# Antibody swaps against an Anisakis PfkB domain protein

The target is a PfkB domain-containing protein from Anisakis simplex, possibly a single domain of it.

Target sequence: MICDADFVLLDGNLPTETIRIAVEIADFYGTKVWYEPTDTAKMRKIFDANVADKIDITSPNFNEFNVYCQLINRKLPEEILTEWKTNEMFDYISENADAYLRTLETLIVTVGPKGSIVLKRDSDGITRHLLYAPLEPDAVVSASGAGDW

The binder is an antibody Fv, numbered sequentially along each chain.

Starting heavy and light sequences: VH: DVQLQESGPSLVKPSQTLSLTCSVTGDSITSIGGSWIRKFPGNRLEYMGYVGRSGFTYYNPSLKSRISITRDTSKNQYYLDLNSVTTEDTATYYCANKSLRYWGQGTLVTVSA VL: DIVLTQSPATLSVTPGNSVSLSCRASQSVRKLLHWYQQKSHESPRLLIKFANESVSGIPSRFSGSGSGTDFTLSINSVETEDFGMYFCQQRFSTPTTFGGGTKLEIK

The target site combines a helical face, from E17 to Y29, with neighbouring residues around K32, K54, T103 and S123. Nothing here is measured: all structures and binding effects are computational predictions. Each round is compared with the reference, the best design so far.

## Round 1: S to Q at heavy 54, R to L at light 30

Heavy S54 hydrogen-bonds to the backbone of target T103. Light R30 salt-bridges to target E17 and rests on I21. Is this pair a predicted gain or loss for binding?

Result: Seemingly a large loss. No reliable pose emerges. Leucine cannot form the salt bridge, but either swap could be responsible.

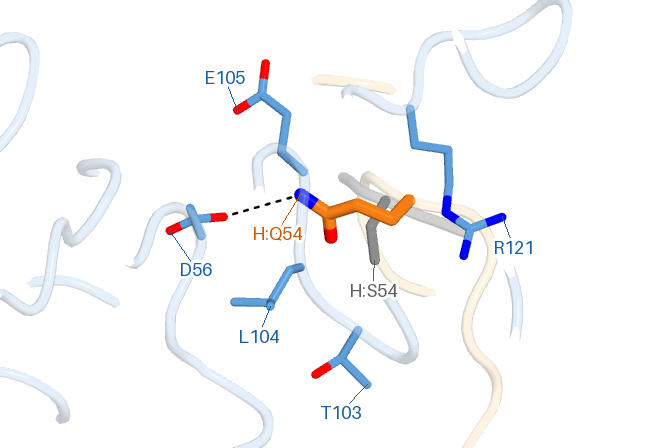
S to Q at heavy 54 near target T103 and E105, with the old side chain gray, the new orange and target residues blue. Dashes in these pictures mark polar contacts in a single prediction; a bond that most other predictions lack is treated as absent in the text.

## Round 2: S to P at heavy 54

The serine, in CDR-H2, bonds to target T103's backbone. Is the proline variant predicted to bind more strongly than the reference?

Result: No, far weaker. Its placement is uncertain. Proline's rigid backbone may distort the loop.

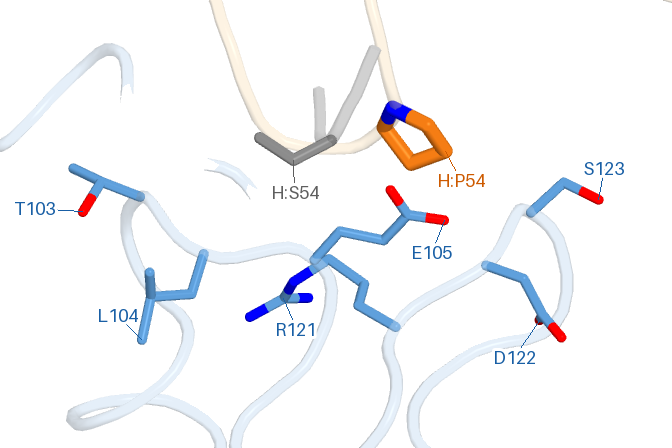
S to P at heavy 54 beside target T103 to E105.

## Round 3: F to P at light 50, E to V at light 53

In CDR-L2, light F50 lies against target I25, F28 and Y29, while light E53 grazes Y29. How do these swaps alter the modelled interaction?

Result: It is greatly diminished, with no dependable pose. Removing a ring from this hydrophobic patch is a plausible cause, though valine may contribute.

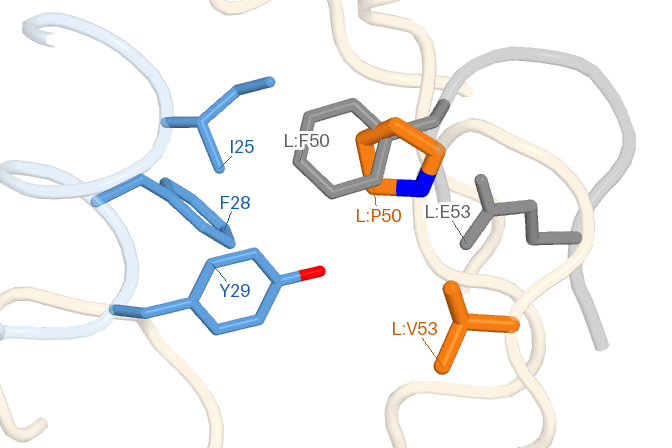
F to P at light 50 and E to V at light 53, with target I25, F28 and Y29.

## Round 4: F to T at heavy 56

Heavy F56, in CDR-H2, rests on target D53 and T103. Which is predicted to bind more tightly, variant or reference?

Result: The reference, by far. The variant has no convincing placement. Threonine probably offers too little packing surface.

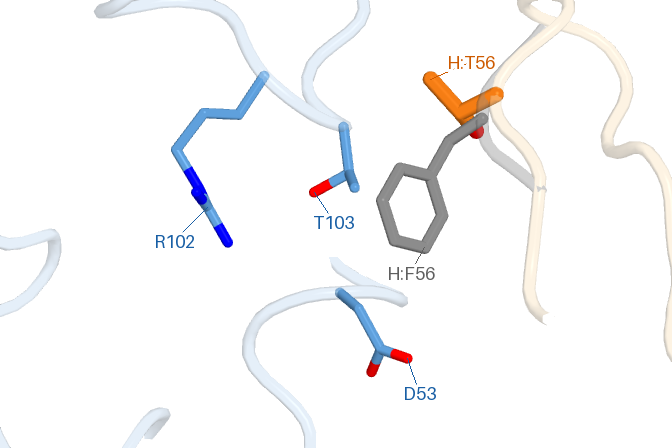
F to T at heavy 56 near target D53, R102 and T103.

## Round 5: F to Q at light 92

Light F92, in CDR-L3, lies against target E17 and R20, and its backbone hydrogen-bonds to R20. Is the variant's predicted binding tighter or looser?

Result: Much looser, without a trustworthy pose. Glutamine could keep the backbone bond, so the missing ring likely matters.

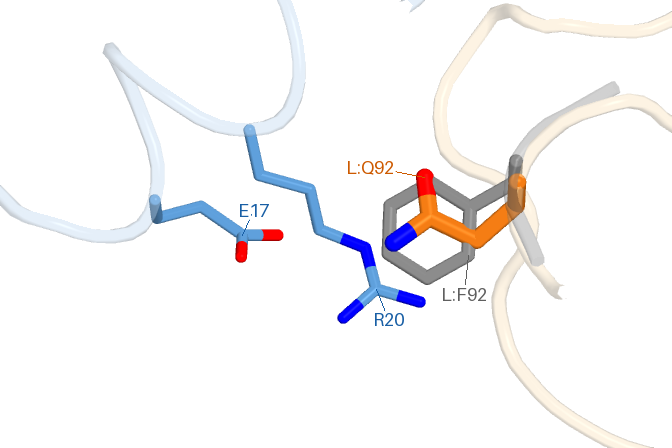
F to Q at light 92, overlaid on the earlier pose beside target E17 and R20.

## Round 6: F to L at light 50, F to E at light 92

Light F50 covers target I25, F28 and Y29; light F92 covers target E17 and R20. Do you expect a gain or a loss?

Result: A large predicted loss, with the pose unresolved. Both rings are gone and glutamate may repel target E17, but these effects cannot be separated.

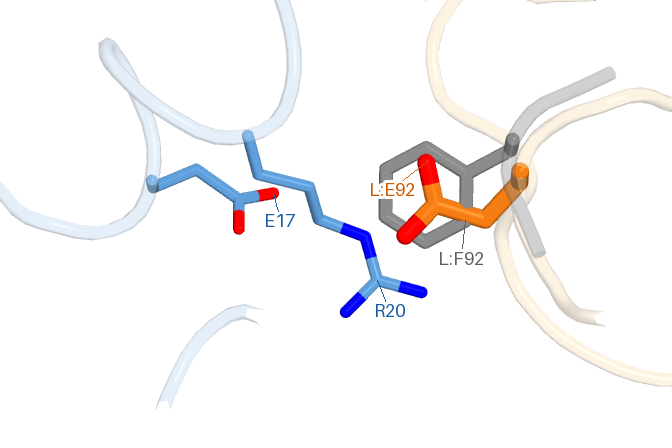
F to E at light 92, overlaid on the earlier pose beside target E17 and R20.

## Round 7: R to E at heavy 53, S to I at heavy 54

Heavy R53 salt-bridges to target D56, hydrogen-bonds to G30's backbone and leans on K32. Heavy S54 bonds to target T103. Is the variant a stronger predicted binder?

Result: No, much weaker. No credible pose appears. Glutamate may repel target D56, while isoleucine's share is unknown.

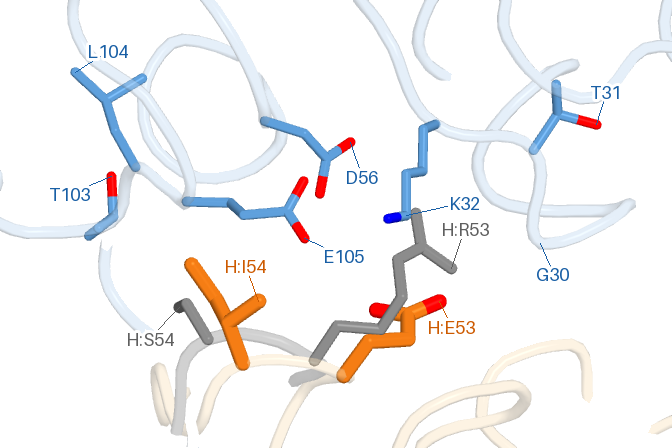
R to E at heavy 53 and S to I at heavy 54, overlaid on the earlier pose near target G30, D56 and T103.

## Round 8: Y to Q at heavy 50, K to Y at light 49

Heavy Y50 just brushes target K54. Light K49, a framework residue, rests on target F28 and hydrogen-bonds to Y29. What happens to the modelled interaction?

Result: It is sharply diminished, and placement is unreliable. Lysine's fuller role makes its swap the likelier cause, though this round cannot isolate it.

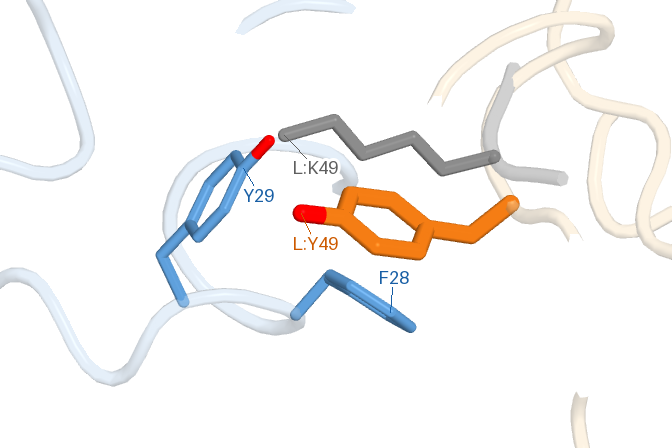
K to Y at light 49 beside target F28 and Y29.

## Round 9: R to Y at heavy 53, S to Q at heavy 54

Heavy R53 engages target G30, K32 and D56, and heavy S54 engages target T103. Does variant or reference bind more tightly in the prediction?

Result: The reference, by a wide margin. The variant's pose is uncertain. Tyrosine lacks the charge to pair with target D56, and glutamine may add a cost.

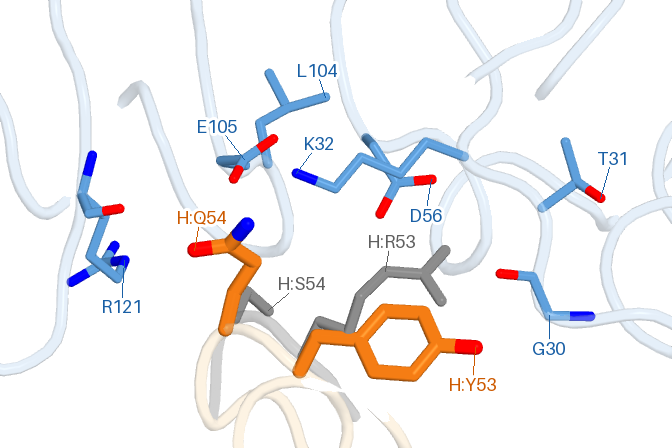
R to Y at heavy 53 and S to Q at heavy 54, overlaid on the earlier pose near target G30, D56 and E105.

## Round 10: F to W at light 92

The phenylalanine packs against target E17 and R20, with a backbone bond to R20. Is predicted binding tighter or looser with tryptophan?

Result: Tighter, and this becomes the reference. Light W92 keeps those contacts, although light T94 loses its hydrogen bond to target K54. The broader ring probably covers the helix better.

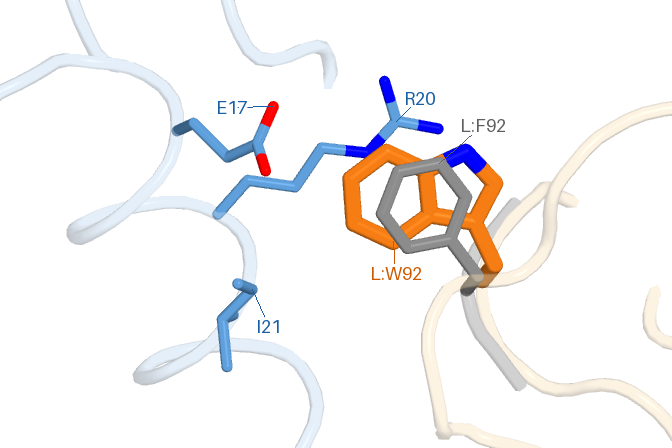
F to W at light 92 with target E17, R20 and I21.

## Round 11: R to Y at light 30

Light R30, in CDR-L1, salt-bridges to target E17. Is tyrosine a predicted gain or loss?

Result: Seemingly a loss. Light Y30 rests on target I21, the bridge disappears, and light W92 stops packing against target E17. Packing apparently cannot replace the charge pair.

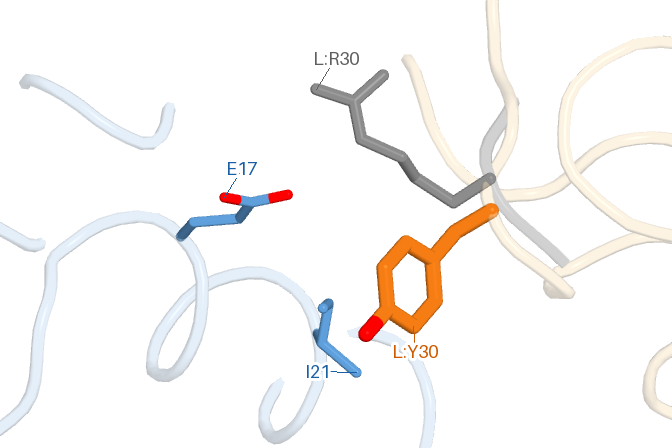
R to Y at light 30 with target E17 and I21.

## Round 12: L to R at light 32

Light L32, in CDR-L1, sits against target E24. Is the arginine variant expected to bind more strongly?

Result: No, far weaker, with no reliable pose. Despite the nearby acid, arginine may be too long or too polar for this spot.

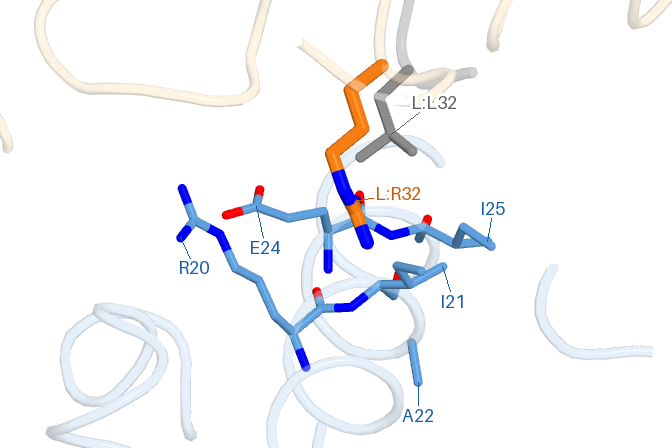
L to R at light 32, overlaid on the earlier pose near target I21, E24 and I25.

## Round 13: R to M at heavy 53, F to Y at heavy 56

Heavy R53 contacts target G30, K32 and D56; heavy F56 lies on target D53 and T103. How does the modelled interaction change?

Result: It is diminished. Heavy Y56 keeps the ring's contacts, but heavy M53 only grazes target G30. Heavy S54 trades its bond to target T103 for packing on E105. Losing arginine's contacts is the likelier cause.

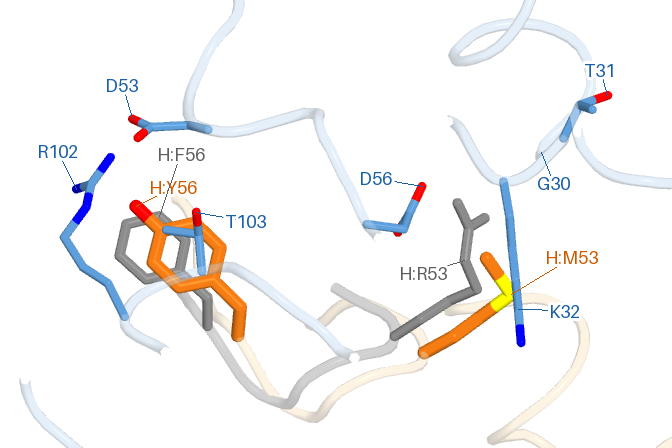
R to M at heavy 53 and F to Y at heavy 56, near target G30, D56 and T103.

## Round 14: S to L at heavy 54, T to D at light 94

Heavy S54 bonds to target T103's backbone, while light T94, in CDR-L3, now hardly reaches target K54. Which has the tighter predicted binding, variant or reference?

Result: The variant, which becomes the reference with both swaps. Light D94 salt-bridges to target K54, and heavy L54 gives up the hydrogen bond to rest on target E105. Heavy F56 gains packing on target R102 and R121. Heavy R71 bonds to target S123's backbone, while heavy T73 leaves S123. Charge pairing and added packing may both help; neither swap is tested alone.

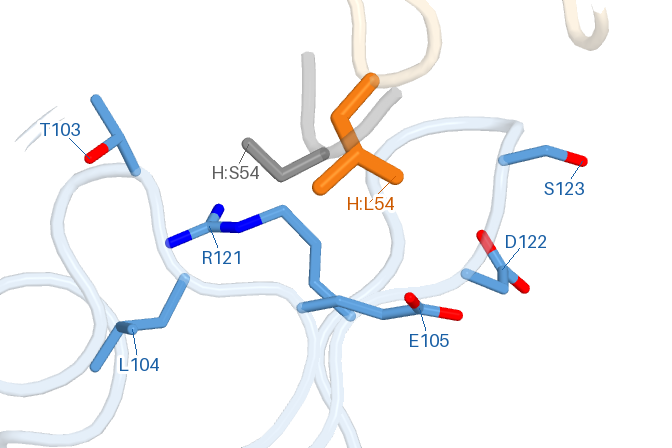
S to L at heavy 54 near target T103, E105 and R121.

## Round 15: K to Y at light 49

Light K49 lies on target F28 and hydrogen-bonds to Y29. Is predicted binding tighter or looser after this swap alone?

Result: Much looser. Light Y49 still meets target F28 but loses the Y29 bond. Heavy T30 and R71 release target S123, and light W92 leaves target I21, though light R30 gains packing on target E17. The bulky ring may shift the whole binder.

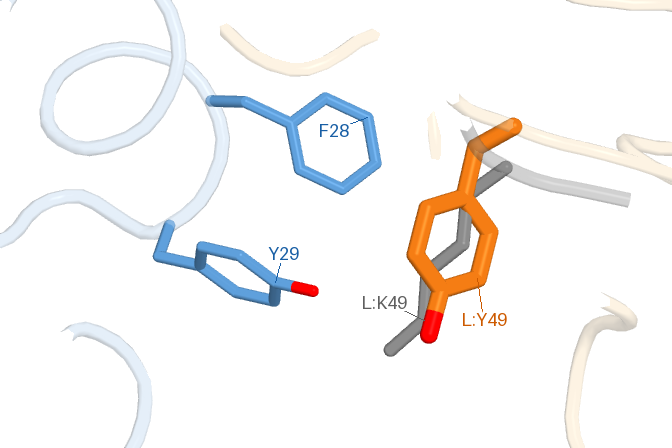
K to Y at light 49 with target F28 and Y29.

## Round 16: K to E at heavy 98, R to S at light 91

Heavy K98 and light R91, in the CDR3 loops, both salt-bridge to target D27; R91 also leans on target F28. Is this a predicted gain or loss?

Result: Seemingly a large loss, with no dependable pose. Together the swaps strip target D27 of its positive partners and bring an acid close, probably causing repulsion.

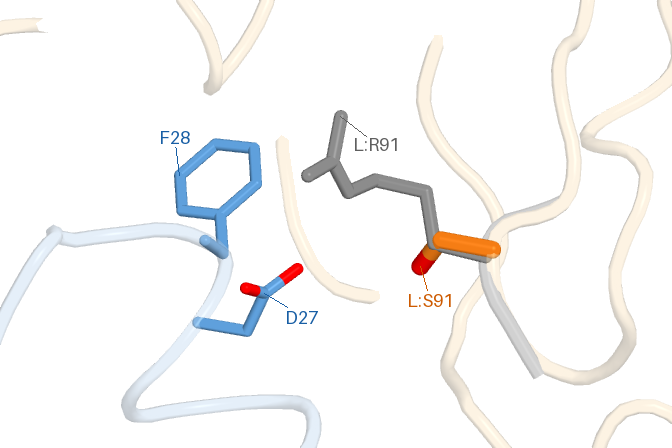
R to S at light 91, overlaid on the earlier pose beside target D27 and F28.

## Round 17: R to N at light 30

The arginine pairs with target E17. Is the asparagine variant a stronger predicted binder?

Result: No, weaker. Light N30 hydrogen-bonds to target E17 and touches I21, but a neutral bond seems worth less than the salt bridge.

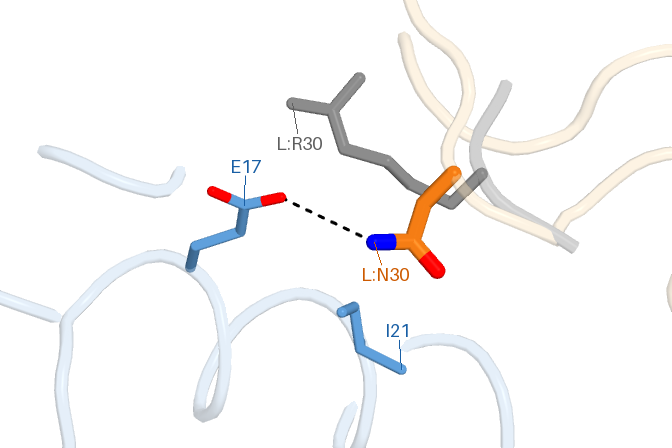
R to N at light 30 with target E17 and I21.

## What this target wants

The best design comes from round 14 and carries F to W at light 92, S to L at heavy 54 and T to D at light 94. It is predicted to outperform the start, with moderate confidence in its interface.

Final sequences: VH: DVQLQESGPSLVKPSQTLSLTCSVTGDSITSIGGSWIRKFPGNRLEYMGYVGRLGFTYYNPSLKSRISITRDTSKNQYYLDLNSVTTEDTATYYCANKSLRYWGQGTLVTVSA VL: DIVLTQSPATLSVTPGNSVSLSCRASQSVRKLLHWYQQKSHESPRLLIKFANESVSGIPSRFSGSGSGTDFTLSINSVETEDFGMYFCQQRWSDPTTFGGGTKLEIK

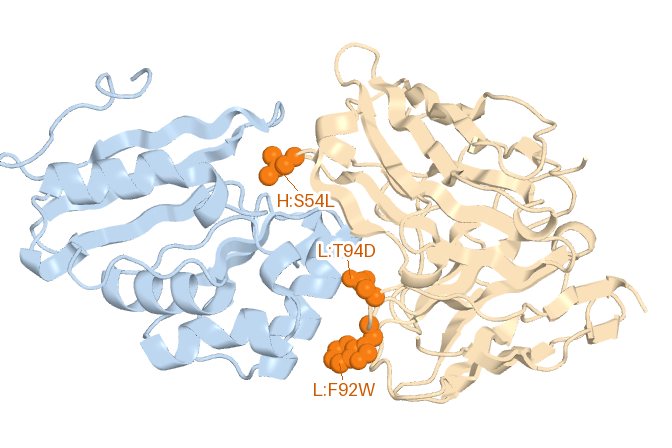
The final complex, target pale blue and binder pale orange, with changed side chains as orange spheres.

The predictions favor positive side chains opposite the target's acids: light R30 at E17, heavy R53 at D56, and heavy K98 with light R91 at D27. An acid at light 94, facing target K54, is favored together with leucine at heavy 54.

They also favor broad rings: light W92 over target E17, R20 and I21, light F50 over target I25, F28 and Y29, and heavy F56 against target R102, T103 and R121. Light 32 suits leucine beside target E24, and light 49 suits lysine bonding to target Y29. Support for light 50 and 91 and heavy 53 and 98 comes only from paired swaps.

The predictions argue against removing those charges or rings, and against proline at heavy 54, arginine at light 32 and tyrosine at light 49.